Designing a minibinder against a RelE/ParE family toxin

The target is a bacterial type II toxin-antitoxin system RelE/ParE family toxin.

Target sequence: MEYDVVFPSERVERLFQKTLEKIPNDYRAAIVAAVRSLTTNPRPQGKRTKKLIGELIVSRFTAEYRLRVGPYRVLYDVDDQRKKVVLLKLAKRNEQTYG

Starting binder sequence: EEEELYGLFESEDDFIDQAEYHVNSFVEVLDASRRERRRHARSLRRFIRAMNGRQRRIIARILRAALRRWLARQ

All structures and binding effects described here are computed predictions, and none has been measured in an experiment.

1. Glu10Trp + Asp13Ala, in a binder loop and helix 2 respectively, is expected to hurt. Both swaps trade an acid for a hydrophobic side chain, but neither this mutant nor the starting design has a reliable placement on the target, so contacts cannot explain the result. The starting design remains the baseline, the best design so far, on which each mutant is built.

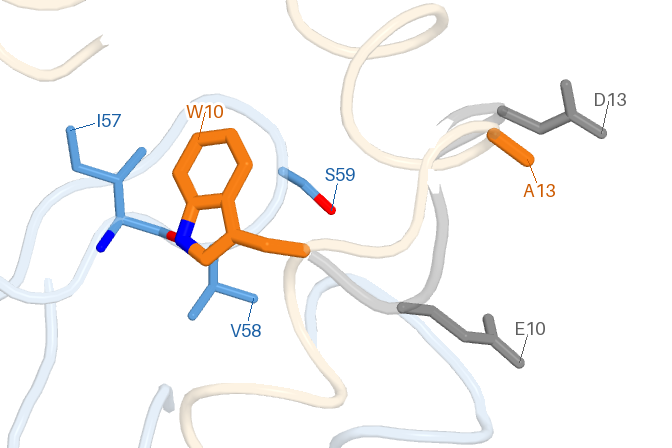
Glu10Trp + Asp13Ala with the old binder overlaid on the new pose, showing old side chains in gray, new ones in orange, and target Ile57, Val58 and Ser59 in blue. In every panel, a dashed line is a polar contact in that particular model; the text follows the consensus of the predictions, so the two can differ.

2. His22Tyr + Ser25Glu, both in helix 2, is expected to make little difference. With the larger ring and the added negative charge, the binder's position is still uncertain, and neither swap is kept.

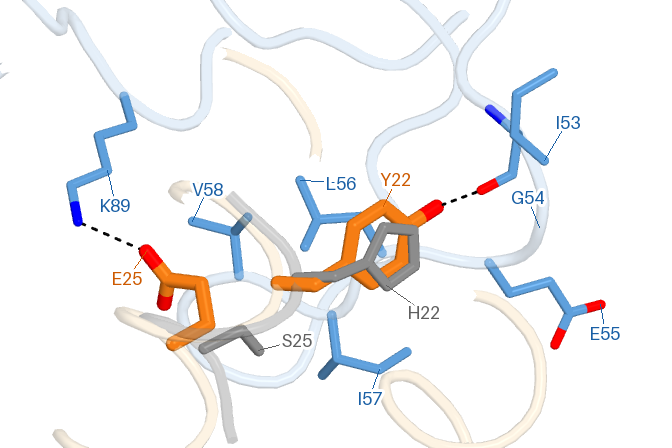
His22Tyr + Ser25Glu, with target residues Ile53 through Val58 and Lys89.

3. Gln18Asn is expected to hurt. It shortens a helix 2 side chain by one methylene while preserving the amide. There is no trustworthy pose from which to read a cause, and the baseline stands.

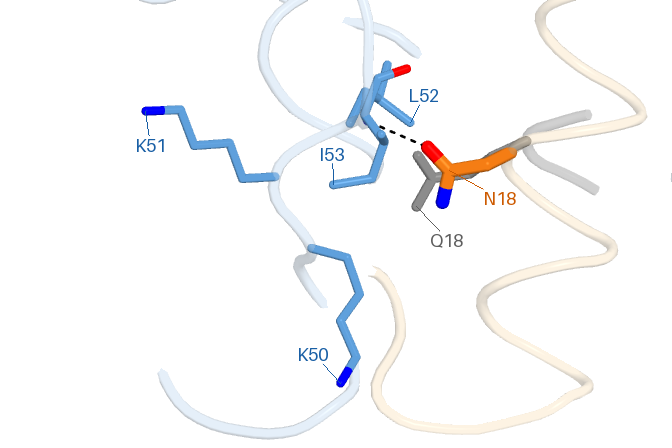
Gln18Asn beside target Lys50, Lys51, Leu52 and Ile53.

4. Pairing loop and helix 2 swaps in Glu10Tyr + Asp17His is expected to hurt as well, so both are dropped. As in mutant 1, the binder loses negative charge. That may be the common problem, though it is only a guess while the docking remains unresolved.

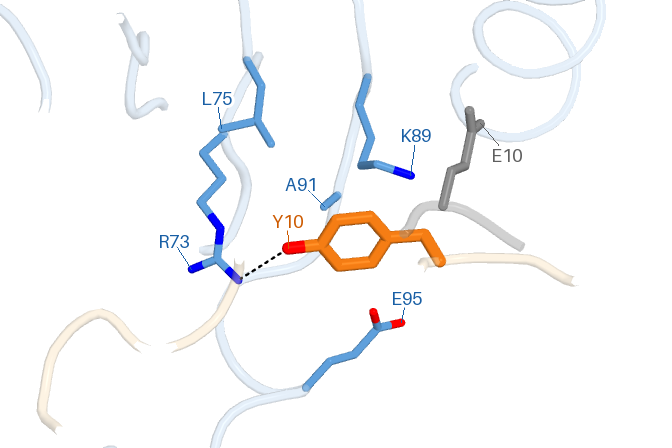
Glu10Tyr with the old binder overlaid on the new pose, near target Arg73, Leu75 and Lys89.

5. Glu28Ile + Arg39Glu is also expected to hurt. It removes an acid from helix 2 and reverses a charge in helix 3. Again the binder has no dependable placement to interpret, and the starting sequence stays.

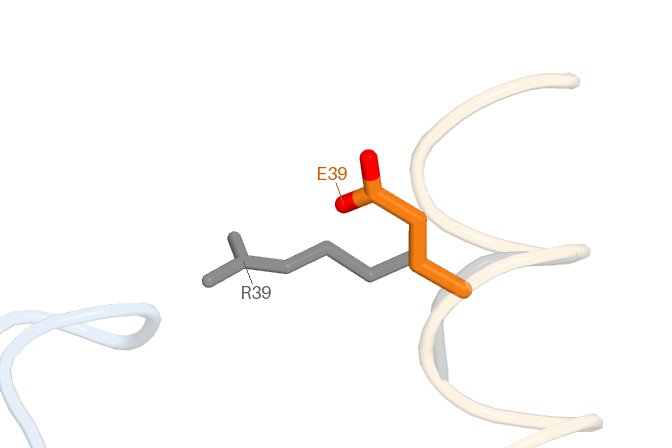
Arg39Glu with the old binder overlaid on the new pose and no target residue near enough to draw.

6. Glu10Asp + Tyr21Leu is expected to help, and it becomes the baseline. The binder now takes a defined pose. In its loop, Asp10 rests against target Lys50 and forms a salt bridge with it, while Leu21 in helix 2 nestles against target Leu56 and Leu75. Leucine plausibly fits that aliphatic patch better than a bulky tyrosine with its polar hydroxyl, but the swaps arrive together and neither can claim the gain alone.

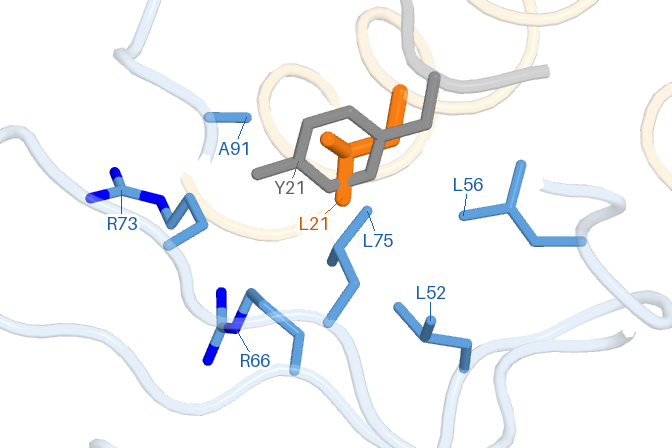
Tyr21Leu among target Leu52, Leu56, Arg73 and Leu75.

7. Against this baseline, Phe9Tyr + Asn24Trp is expected to hurt. The binder's loop residue 9 lies against target Ile53 with either ring. In helix 2, Asn24 only grazes target Asn94, whereas tryptophan reaches target Lys89 and Gln96. The extra contact does not rescue the pair, perhaps because a hydroxyl is unwelcome beside isoleucine or an indole suits those polar neighbors poorly. Both swaps are discarded.

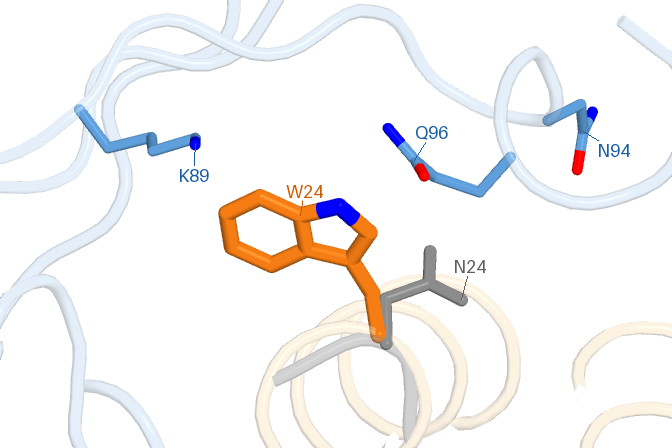
Asn24Trp with target Lys89, Asn94 and Gln96.

8. Asp10Ile is expected to be roughly neutral. Isoleucine in this binder loop still leans on target Lys50 but cannot form the salt bridge. That suggests the charge pair is dispensable here, or that nonpolar contact with the lysine's hydrocarbon stem makes up for it. The baseline keeps Asp10.

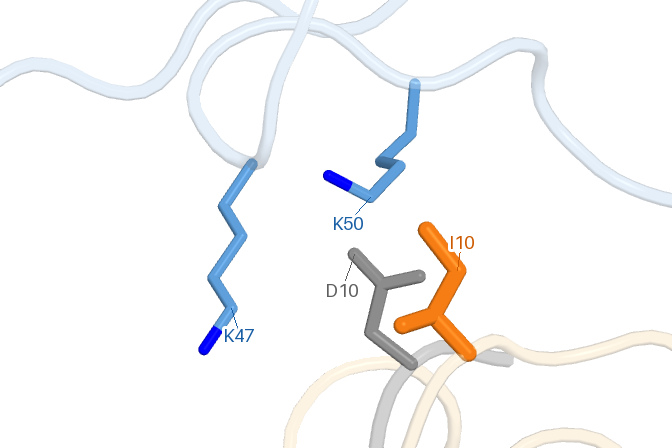
Asp10Ile near target Lys47 and Lys50.

9. The helix 2 pair Glu12Arg + Gln18Asn is expected to help and is carried forward. Binder Glu12 has no stable partner, but arginine hydrogen bonds to the backbone of target Thr97 and Gly99, a job suited to its reach and its donor groups. Asn18 preserves the glutamine's contact with target Leu52 and its hydrogen bond to the Ile53 backbone, and adds packing against Ile53. Elsewhere, binder Ile16 meets target Arg93, binder Asp17 forms a salt bridge with target Arg68, and binder Ser43 touches target Ile57. Gln18Asn alone is unfavorable in mutant 3, but that is a different background, so it does not settle which swap matters here.

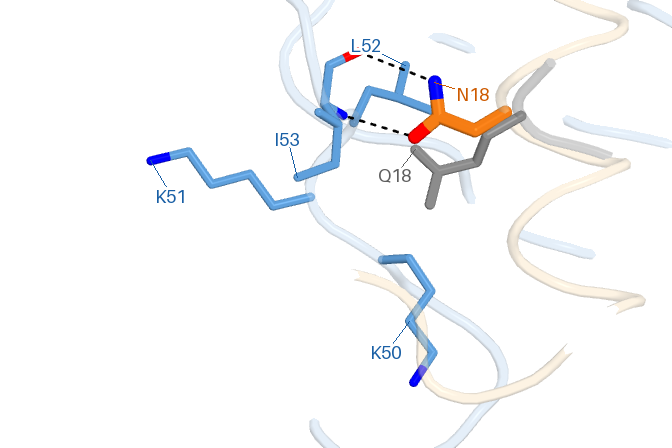
Gln18Asn alongside the target stretch from Lys50 to Ile53.

10. Glu20Asp + Arg61Asp is expected to hurt, leaving the baseline unchanged. Glu20 in binder helix 2 forms a salt bridge with target Arg93, hydrogen bonds to the target's Asn94 backbone and Tyr98, and packs against the latter residues. The shorter aspartate only brushes Arg93 and Asn94. In helix 4, Asp61 still touches target Tyr98 but lacks the arginine's hydrogen bond to its backbone. Binder Arg12 also loses its backbone bonds, although binder Arg69 gains contact with target Asn94. Lost reach and a lost donor probably loosen the hold on the target's C-terminal tail.

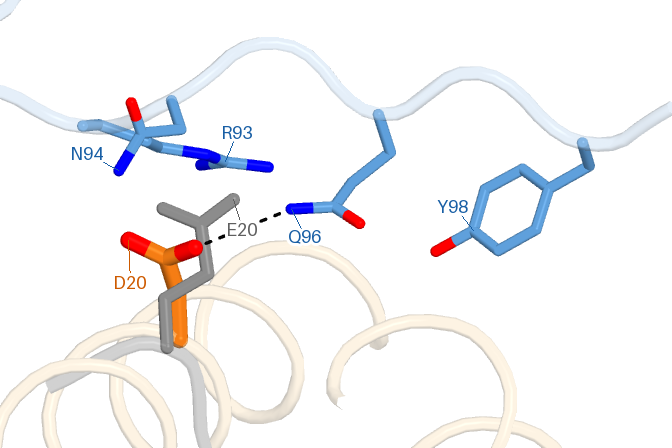
Glu20Asp with target Arg93, Asn94, Gln96 and Tyr98.

11. Ala50Arg, in helix 3, is expected to help and joins the baseline. The alanine makes no consistent contact, and the arginine merely skims target Ile53 and Gly54. Meanwhile binder Leu21 regains contact with target Leu56, and binder Ser43 slips off target Ile57. The gain belongs to this single swap, but these small changes do not clearly explain it.

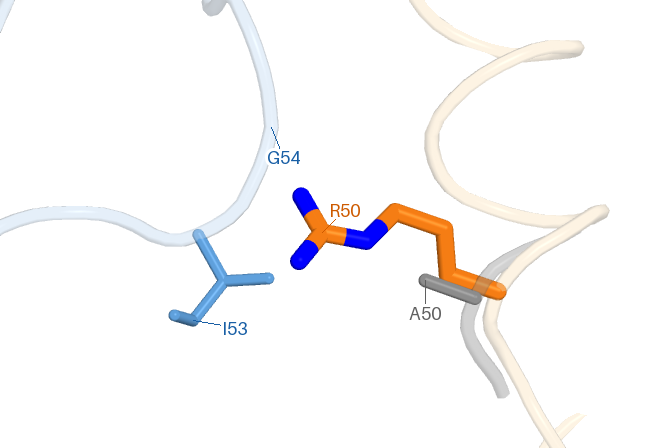
Ala50Arg next to target Ile53 and Gly54.

12. Arg12Lys + Asn18Ile, both in helix 2, is expected to hurt badly and is not kept. Lysine loses the arginine's hydrogen bond to the target Thr97 backbone and hardly reaches Gly99. Isoleucine still touches target Leu52, but its side chain cannot hydrogen bond to the Ile53 backbone. Binder Asp14 also leaves target Lys50, and binder Ile16 and Asp17 lose their packing and salt bridge, respectively, with target Arg93. A new bond from binder Ser43 to the target Gly54 backbone apparently cannot offset losing backbone anchors on separate target loops.

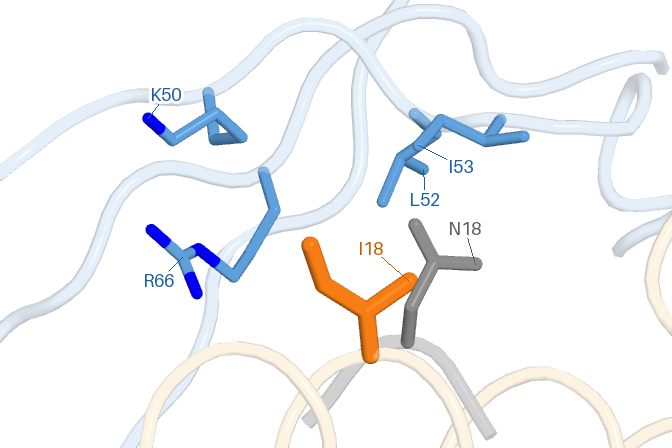
Asn18Ile with target Lys50, Leu52, Ile53 and Arg66.

13. Glu20Gln + Arg50Lys is expected to hurt. In helix 3, lysine is as marginal against target Ile53 and Gly54 as arginine. In helix 2, glutamine keeps the bond to the target Asn94 backbone but gives up the Arg93 salt bridge and the hydrogen bonds to the Asn94 and Tyr98 side chains. Binder Asn24 and Arg69 pick up bonds to target Asn94, while binder Arg12, Ile16 and Leu21 shed contacts. Glutamine matches glutamate in length, so charge probably matters at position 20 too, though the second swap may contribute. The baseline holds.

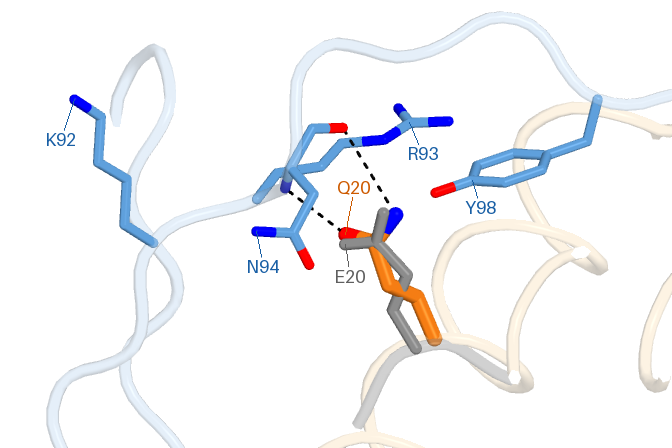
Glu20Gln beside target Lys92, Arg93, Asn94 and Tyr98.

14. Ile16Asp + Arg61Phe is expected to hurt a great deal, and both swaps are dropped. Ile16 in binder helix 2 lies against target Arg93 and Tyr98, of which aspartate keeps only Tyr98. In helix 4, phenylalanine loses the arginine's packing and backbone bond with Tyr98 and finds no lasting partner. The pose shifts: binder Leu44, Phe47 and Ile59 gain contacts along target Gly54 to Ile57, while binder Arg12 and Glu20 lose bonds to the tail. The original pair may help seat the tail for those neighbors.

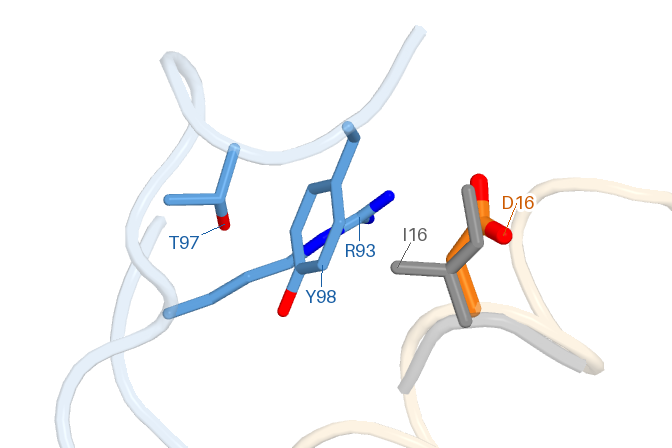
Ile16Asp with target Arg93, Thr97 and Tyr98.

15. Phe9Gln + Glu20Asp is likewise expected to hurt severely. Glutamine in the binder loop abandons the phenylalanine's contact with target Ile53, and neighboring Leu8 loses it too. Asp20 exchanges the glutamate's whole network for a hydrogen bond to target Thr97. Binder Asp14 gains salt bridges to target Lys50 and Arg68, but binder Asp10 loses its bridge and Arg12 its backbone bond. The likely cost is disturbing a hydrophobic patch and a polar anchor at once. Neither swap is retained.

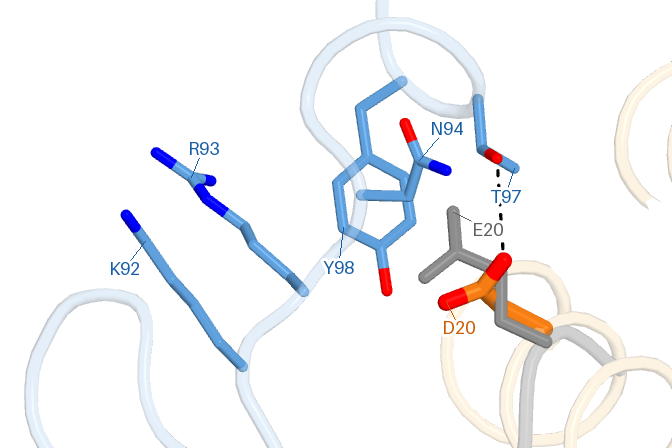
Glu20Asp among target Arg93, Asn94, Thr97 and Tyr98.

16. Asn18Asp + Arg50Leu is expected to hurt, so the baseline stays. Aspartate in helix 2 retains a hydrogen bond to the target Ile53 backbone but no longer packs against Leu52 and Ile53. Leucine in helix 3 remains at the fringe of target Ile53 and Gly54. New links form from binder Asp14 to target Arg68 and from binder Arg39 to the target Arg60 backbone. A charge at position 18 may sit poorly beside nonpolar residues, although losing Arg50 could also matter.

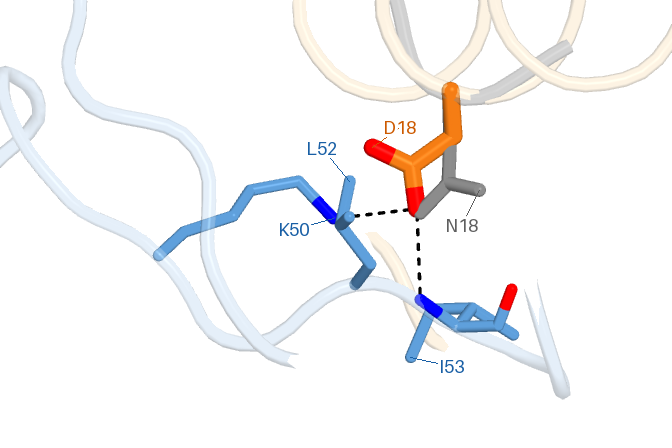
Asn18Asp near target Lys50, Leu52 and Ile53.

17. His22Met + Asn24Asp, both in helix 2, is expected to help substantially and becomes the baseline. Histidine bonds to the target Ile53 backbone and touches Gly54 and Leu56, whereas methionine lies along Glu55 and Leu56. Asp24, like the asparagine, only grazes target Asn94. Binder Asp14 and Glu20 gain salt bridges to target Lys50 and Arg73, respectively, and the binder's Asp17 backbone bonds to Arg73, while Ile16 and Asp17 lose their packing and salt bridge with target Arg93. Flexible methionine may fit the leucine surface better, and another acid may suit this basic site, but their contributions cannot be separated.

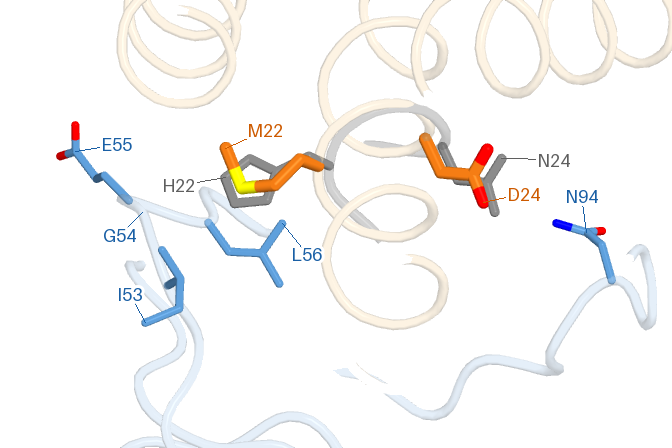
His22Met + Asn24Asp with target Ile53 through Leu56 and Asn94.

18. In helix 3, Ser43His is expected to hurt. Serine hydrogen bonds to the backbone of target Glu55 and touches Ile57. Histidine bonds to the Glu55 side chain instead and packs against both residues. A small hydroxyl tucked against the backbone seems preferable to a larger ring with more contact, and the serine stays.

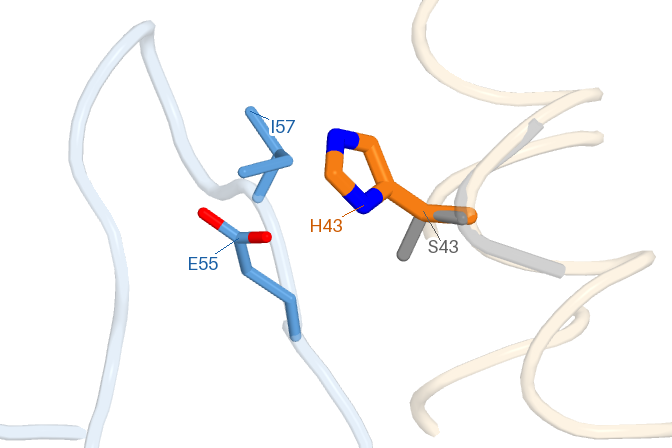
Ser43His beside target Glu55 and Ile57.

19. With Ile16Leu, no real change is expected. The isoleucine in helix 2 rests on target Tyr98, while leucine makes only glancing contact with Arg93, Thr97 and Tyr98. The binder's Asp13 backbone gains a hydrogen bond to target Arg93 as its Asp17 backbone loses one to target Arg73. These changes may roughly cancel, and the baseline keeps Ile16.

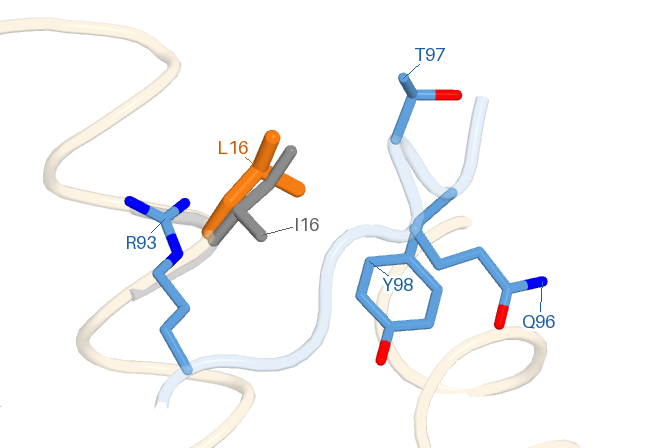
Ile16Leu with target Arg93, Gln96, Thr97 and Tyr98.

The best design overall is mutant 17, which carries Glu10Asp + Glu12Arg + Gln18Asn + Tyr21Leu + His22Met + Asn24Asp + Ala50Arg. It is predicted to be far better than the starting design, and its interface is modelled with confidence.

Final binder sequence: EEEELYGLFDSRDDFIDNAELMVDSFVEVLDASRRERRRHARSLRRFIRRMNGRQRRIIARILRAALRRWLARQ

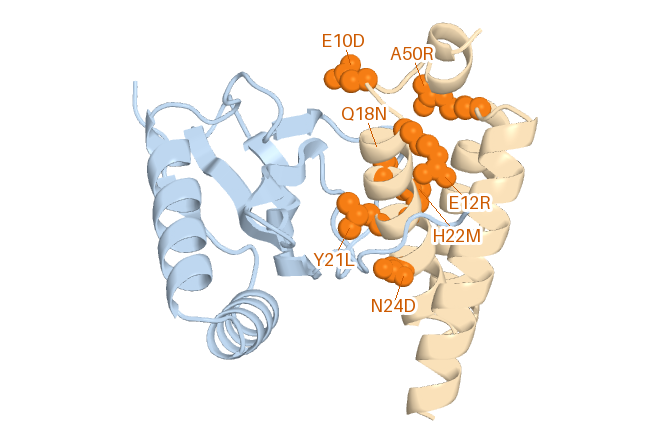
The whole final complex, with the target in pale blue, the binder in pale orange and side chains that differ from the start as orange spheres.

The predictions favor a binder whose helix 2 presents acids to the target's basic surface. Binder Asp13, Asp14, Asp17, Glu20 and Glu28 between them pair with target Lys50, Arg66, Arg68, Arg73, Lys89 and Arg93. Position 20 appears to need both the length and the charge of glutamate, though it is only ever changed alongside another residue. The charge at binder position 10 looks optional.

They also favor nonpolar cover for the target loop from Leu52 to Ile57. Binder Leu8, Phe9 and Phe47 gather at target Ile53, while binder Leu21 and Met22 meet target Leu56. Hydrogen bonds to the target backbone complete the fit, using a neutral amide at binder position 18, a small serine at 43, and arginines at 12 and 61 for the tail. Binder position 16 accepts either isoleucine or leucine near target Tyr98, and arginine is preferred to alanine at 50 for reasons the contacts leave open.

The predictions argue against histidine at binder position 43 and, on the evidence of paired swaps, against shortening or neutralizing Glu20, replacing Arg12 or Arg61, making positions 9 or 16 more polar, or putting isoleucine or aspartate at 18. New contacts elsewhere are generally not expected to repay the loss of these anchors.